# Side-chain substitutions in a minibinder against an Ekhidna DUF2147 protein

The target was a DUF2147 domain-containing protein from Ekhidna sp.

Target sequence: MRIKLNSILLFFQIGLTINVIAQKGPDSIVGNWVSSDGVRTVRVYKEKDKYKADIIKSNNPEETGKLILWNLVYDLESREWNDGKIQLPGMSHEVDCFIEMNKKDTMKITGYHGWRIFGSSEVYIKEL

Starting binder sequence: LSEEEREALREILRENRGDPFAAKLKGIAVFEEVEKRNPDIDPEDLLAAQRAFFALVDELAREQ

A model of the two together, with the target as the first chain:
């Protein structure tokens, strides 16, 4: 039995569907995240091709609603969201940041200037 | 570090006692400003000062 062109096209479309589902991986960071110390809950969302976050709950209620992360872009090679900026309320200006997703439903935000290894990191846990 | 910069770091410690991540990020921003105002400072000395500040943040967090 010969494989017809229509059968090859159908197989190709199934493969494309699988690839689209796999690429939801970069969007896995979208959602609500609670810092491991419970100080903040942030909402990560995508706007066009970049990820942002605002504070939706905080031990300091005045922080609620403020944009704190922006410009993040997923890099498939390094498996991180990088080239971002972070500015928490009360910071005089933004610093560089990147995000790593470690295991299921945990992310680590690192803010830095210059060398990343001298930055400050905090672990966030996905909220349902 | 100038006295103004030292006072800024002390205020960060007081205002962010329950929030070491914020304290450290605010500290990074202060040290970046110091770097910009003082281009002749040895980068290793500035980094050592930042690491000392991070250690103090961590020590104060353990006291809670």
């Amino acid at each position: 039995m010969r494989i017809k062109l229509n059968s090859i096209l159908l197989f190709f479309q199934i493969g494309l569907t699988i690839n689209v589902i796999a690429q939801k991986g970069p969007d896995s960071i979208v959602g609500n995240w609670v810092s491991s110390d419970g100080v903040r809950t942030v909402r990560v969302y995508k706007e066009k091709d970049k990820y942002k976050a605002d504070i939706i709950k905080s031990n300091n209620p005045e922080e609620t609603g403020k944009l704190i992360l922006w410009n993040l872009v997923y890099d498939l090679e390094s498996r991180e969201w990088n080239d971002g900026k972070i500015q928490l309320p009360g910071m005089s200006h933004e610093v560089d940041c990147f995000i790593e997703m470690n295991k299921k439903d945990t992310m680590k935000i690192t803010g830095y200037h210059g060398w990343r290894i001298f930055g400050s990191s905090e672990v966030y846990i996905k909220e349902l | 570090l100038s006295e103004e910069e030292r006072e800024a770091l002390r205020e960060i410690l007081r205002e962010n006692r329950g929030d070491p991540f914020a304290a450290k990020l605010k500290g990074i921003a202060v040290f970046e400003e110091v770097e910009k105002r003082n281009p002749d400072i040895d980068p290793e000395d500035l980094l050592a000062a930042q690491r000392a500040f991070f250690a103090l943040v961590d020590e104060l967090a353990r006291e809670q």

All structures and binding effects reported here came from prediction, not measurement.

## 1. F21->W

Binder F21, in helix 2, lay against target I86, L88 and S120–E122. Modeled as tryptophan, it appeared to enhance binding, and this design became the baseline. W21 kept those contacts, reached target I109 and Y124, and hydrogen-bonded to the S120 backbone. The larger ring and its NH donor probably both helped.

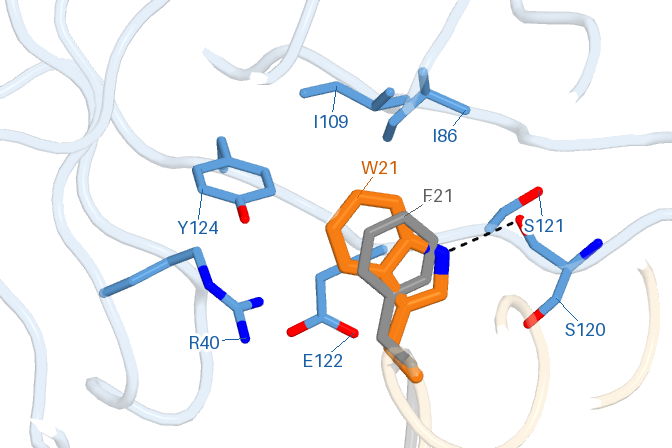
F21->W with target residues including I86, I109, S120 and Y124 (old side chain gray, new orange, target blue). The close-ups each come from a single predicted structure, whose polar contacts are dashed; the text counts only contacts that most of the models share.

## 2. L47->V

Binder L47, in helix 3, rested on target loop residue F118. Valine left predicted binding about as it was and was not retained. It still met F118, suggesting that a smaller hydrophobic group sufficed.

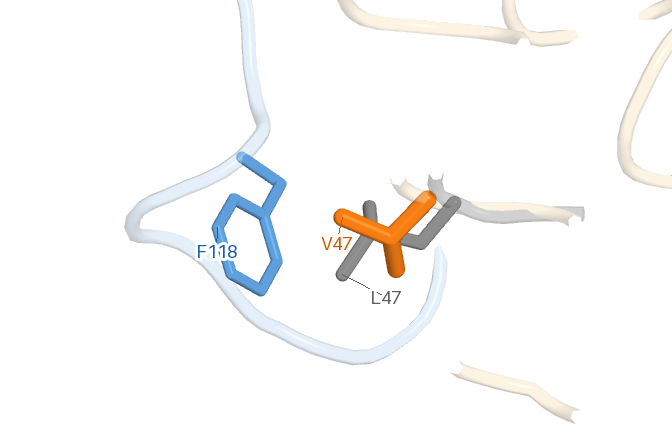
L47->V beside target F118.

## 3. W21->L + A29->M

In binder helix 2, W21 spanned the target patch around I86, I109 and Y124, while A29 grazed target M91–H93 and V95. Compared with the baseline, the pair produced far looser predicted binding and was discarded. M29 lay along M91–H93, but L21 retained only L88 and E122. Losing the ring was a plausible cause, although neither substitution was tested alone.

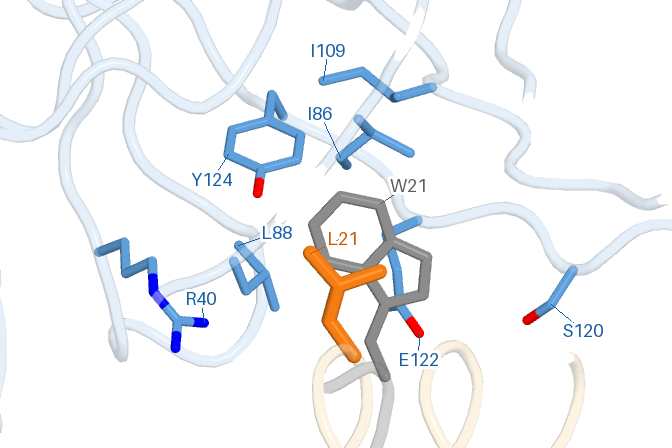
W21->L with target residues including I86, L88, I109 and Y124.

## 4. S2->T

Binder S2, in the N-terminal loop, had no lasting target contact. Modeled as threonine, it appeared to leave binding unaffected, and serine was kept. T2 also stayed clear of the interface, which probably explained the indifference.

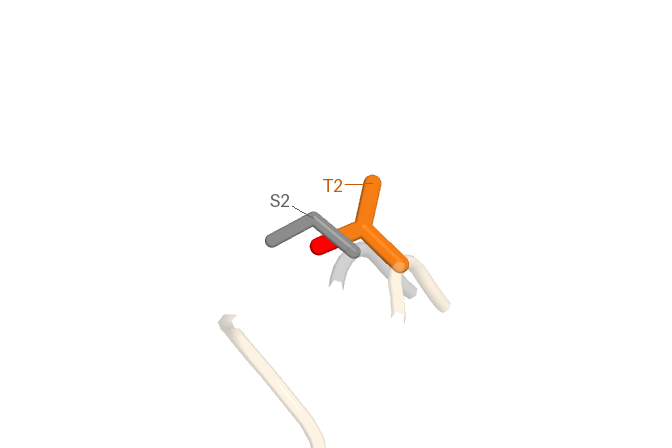
S2->T, with no target residue near enough to be drawn.

## 5. L25->F + A29->R

Binder L25, in helix 2, nestled among target I86, L88, M91 and G111, and A29 skimmed the loop around target H93. The pair greatly weakened predicted binding and was dropped. No reliable bound arrangement emerged, so crowding by either larger side chain remained a conjecture.

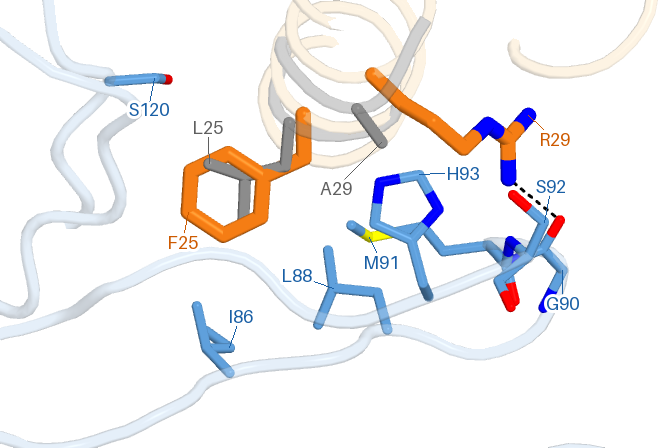
L25->F + A29->R with target residues including I86, L88, M91 and H93.

## 6. R51->Q + E63->Q

Neither R51 nor E63, both in binder helix 3, held a persistent target contact in the baseline. Together the substitutions produced tighter predicted binding and formed the new baseline, alongside W21. Binder Q51 settled against target F118, whereas Q63 remained out of contact. The neutral amide may have suited the aromatic surface, but the two contributions were not separated.

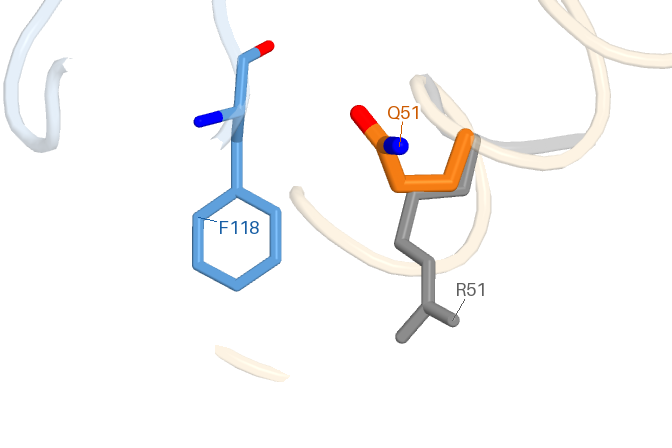
R51->Q beside target F118.

## 7. F54->L

Binder F54, in helix 3, leaned on target S120. The modeled leucine appeared to leave binding much the same and was not adopted. L54 only brushed target F118 and G119, and binder I28 lost touch with target V95 and H113. The ring at position 54 therefore seemed dispensable.

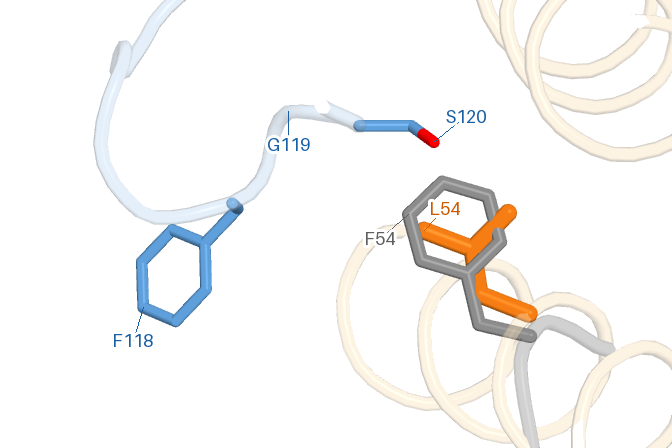
F54->L with target F118, G119 and S120.

## 8. L25->Q

Binder L25 occupied the nonpolar site formed by target I86, L88, M91 and G111. Glutamine sharply weakened predicted binding, so leucine stayed. Q25 hydrogen-bonded to the target S120 backbone but lost I86. The new bond probably failed to repay the cost of placing an amide in hydrophobic surroundings.

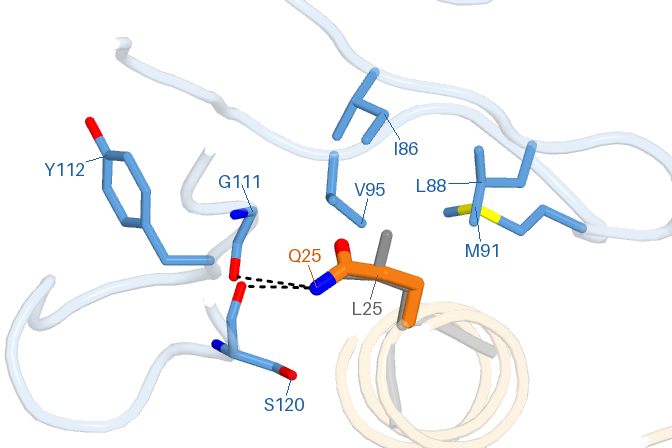
L25->Q with target residues including I86, L88, M91 and S120.

## 9. K24->E + E33->L

In binder helix 2, K24 lay against target S120, and E33 hydrogen-bonded to target S92 and H93. The pair produced much looser predicted binding than the baseline and was set aside. The complex could not be modeled with confidence. Leucine could not supply the glutamate's hydrogen bonds, but the charge reversal at position 24 might equally have been responsible.

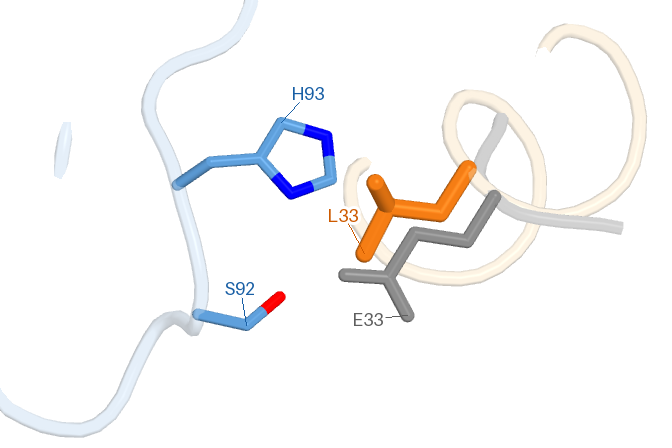
E33->L, laid onto the earlier design's pose, beside target S92 and H93.

## 10. D19->R

Binder loop residue D19 formed a salt bridge with target R40, while lying near the like charges of target D37 and E63. Modeled as arginine, it appeared to impair binding severely and was rejected. R19 found no stable partner, and binder E33 lost its hydrogen bond to target H93. Pairing with R40 evidently mattered more than avoiding the nearby acids.

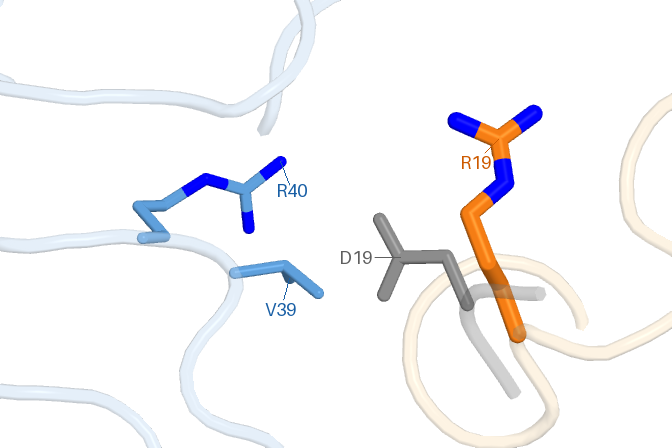
D19->R beside target V39 and R40.

## 11. A29->Q + F54->I

Binder A29 in helix 2 lightly touched target M91–H93 and V95, and F54 in helix 3 met target S120. The pair greatly weakened predicted binding and was not kept. Q29 contacted M91, H93 and V95 and bonded to the H93 backbone, but binder I28 lost target V95 and Y112, and I54 merely grazed target F118. Since leucine had been tolerated at position 54, crowding at 29 was plausible, though branched isoleucine could not be excluded.

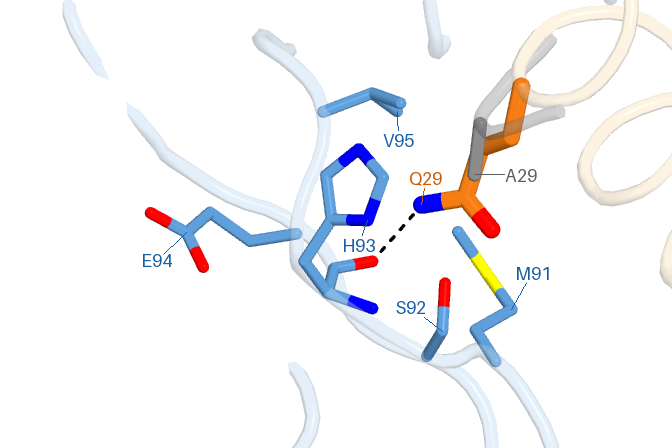
A29->Q beside target M91–V95.

## 12. A22->P

Binder A22, early in helix 2, made glancing contact with target R40 and L88. Proline produced far looser predicted binding than the baseline and was abandoned. P22 pressed against L88, but the salt bridge from binder D19 to R40 disappeared. The rigid ring may have shifted the helix and its preceding loop.

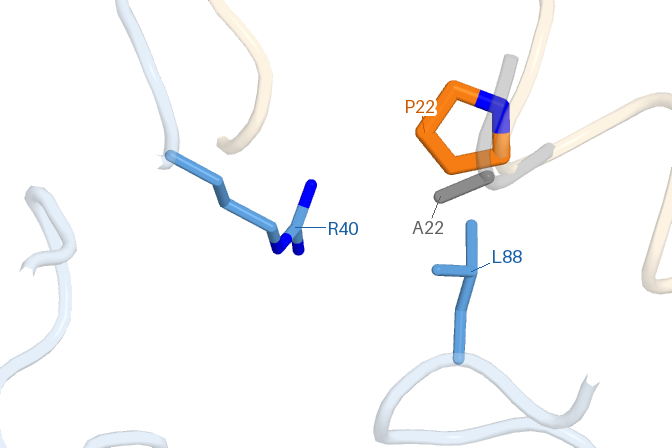
A22->P with target R40 and L88.

## 13. K26->R

Binder K26, in helix 2, ran along target loop residues G90 and M91. The modeled arginine appeared to leave binding essentially unchanged, and lysine remained. R26 preserved both contacts and added a hydrogen bond to the G90 backbone, so either long basic side chain seemed adequate.

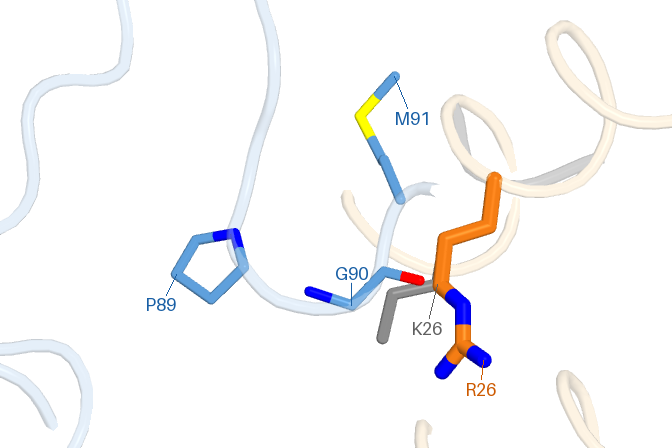
K26->R beside target P89, G90 and M91.

## 14. E32->D

Binder E32, in helix 2, hydrogen-bonded to target H93 and H113. Aspartate left predicted binding roughly as it was and was not carried forward. D32 reached both histidines, suggesting that the carboxylate mattered more than chain length.

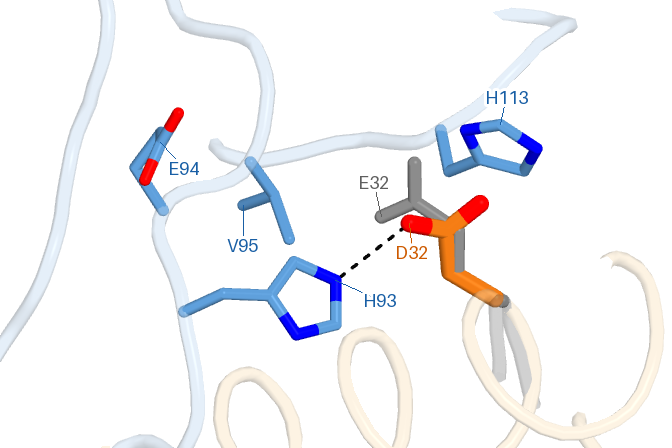
E32->D with target H93, E94, V95 and H113.

## 15. L47->P + F54->D

In binder helix 3, L47 contacted target F118 and F54 contacted target S120. The pair produced much looser predicted binding, leaving the baseline in place. P47 touched target W115 and F118, while D54 scarcely reached F118. Hydrogen bonds from binder Q50 to the F118 backbone and from binder E32 to target H113 vanished. Helix distortion by proline or a poorly accommodated charge could each have contributed.

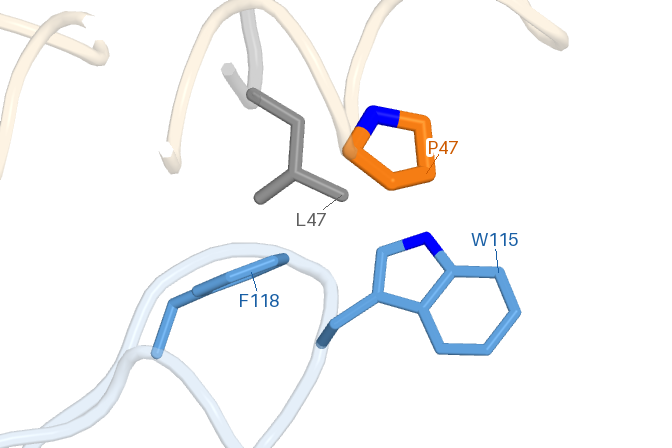
L47->P, with the old binder laid onto the new pose, beside target W115 and F118.

## 16. W21->H

Binder W21 covered target I86, L88, I109 and Y124 as well as S120–E122. Modeled as histidine, it appeared to impair binding greatly, and tryptophan was retained. H21 hydrogen-bonded to S120 but contacted only S120–E122. A small polar ring apparently could not replace the hydrophobic coverage.

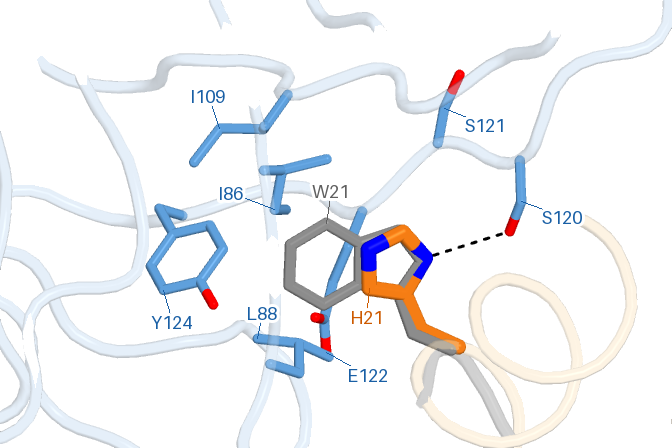
W21->H with target residues including I86, L88, I109 and S120.

## 17. K24->H + Q50->M

Binder K24 in helix 2 touched target S120, and Q50 in helix 3 hydrogen-bonded to the target F118 backbone. The pair strongly weakened predicted binding and was discarded. Neither new residue held a target contact, and binder Q51 also left F118. Histidine may have lacked the reach, while methionine could not replace the amide's hydrogen bond.

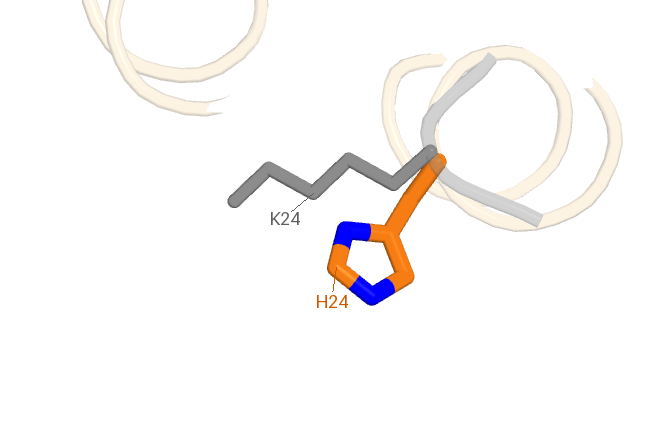
K24->H, with the old binder laid onto the new pose and no target residue near enough to be drawn.

## 18. K24->R + Q50->M

Binder K24 and Q50 again started against target S120 and the F118 backbone, respectively. This pair produced looser predicted binding than the baseline and was not adopted. R24 hydrogen-bonded to S120, and M50 lay on F118 without the backbone bond, while binder Q51 lost F118. The milder decline than in design 17 favored arginine over histidine at position 24. The shared methionine was a likely, though unproven, liability.

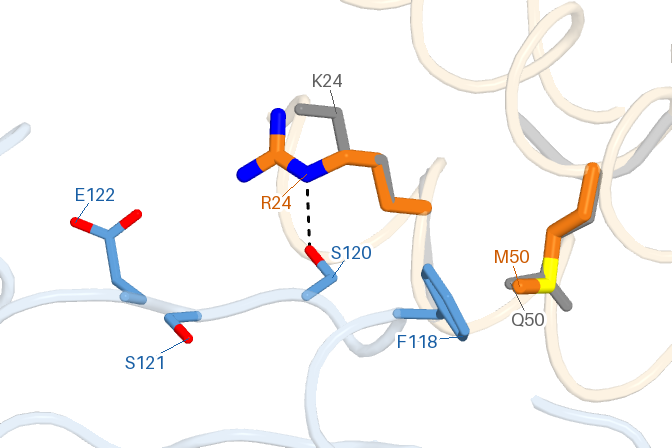
K24->R + Q50->M with target F118 and S120–E122.

## 19. W21->V

Binder W21 engaged target residues from I86 and L88 across to Y124 and bonded to the S120 backbone. The modeled valine appeared to impair binding severely and was rejected. No dependable complex was obtained, consistent with valine being too small for this site.

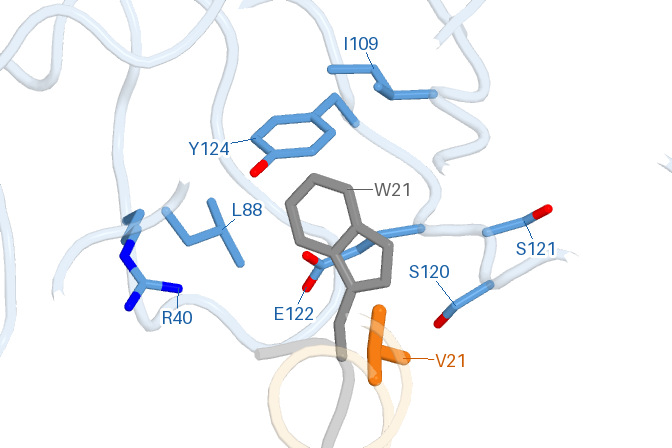
W21->V with target residues including L88, I109, S120 and Y124.

## The final design and the target's preferences

Design 6, carrying F21->W + R51->Q + E63->Q, was the best overall. Its interface was modeled confidently, and its predicted binding was far better than that of the starting binder.

Final binder sequence: LSEEEREALREILRENRGDPWAAKLKGIAVFEEVEKRNPDIDPEDLLAAQQAFFALVDELARQQ

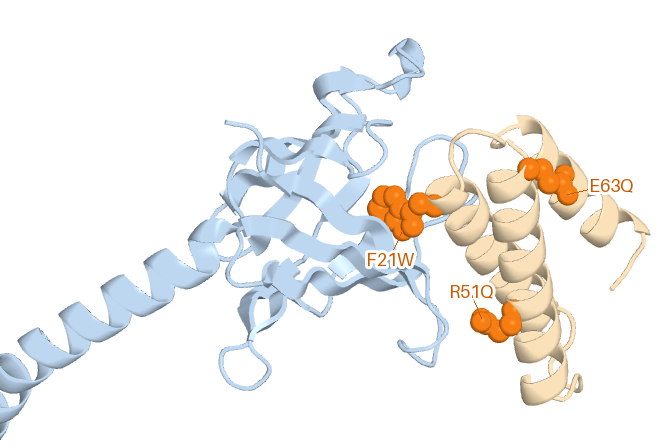
The final complex, with the target pale blue, the binder pale orange and side chains differing from the start as orange spheres.

The predictions favored a hydrophobic anchor in binder helix 2. Position 21 called for a large aromatic, preferably tryptophan, to cover target I86, L88, I109 and Y124 and bond to the S120 backbone. Position 25 preferred nonpolar leucine to glutamine. Polar contacts flanked this anchor: an acid at binder position 19 paired with target R40, and either acid at 32 bridged target H93 and H113. Less certainly, the predictions supported a long basic residue at 24, glutamate at 33 and glutamines at 50 and 51 beside target F118, the last tested only together with Q63.

Binder positions 2, 26, 47 and 54 tolerated conservative changes. The models disfavored small or polar residues at 21, a positive charge at 19 and proline at 22. Every design that enlarged A29 also fared far worse, although each carried a second substitution, leaving alanine the cautious choice.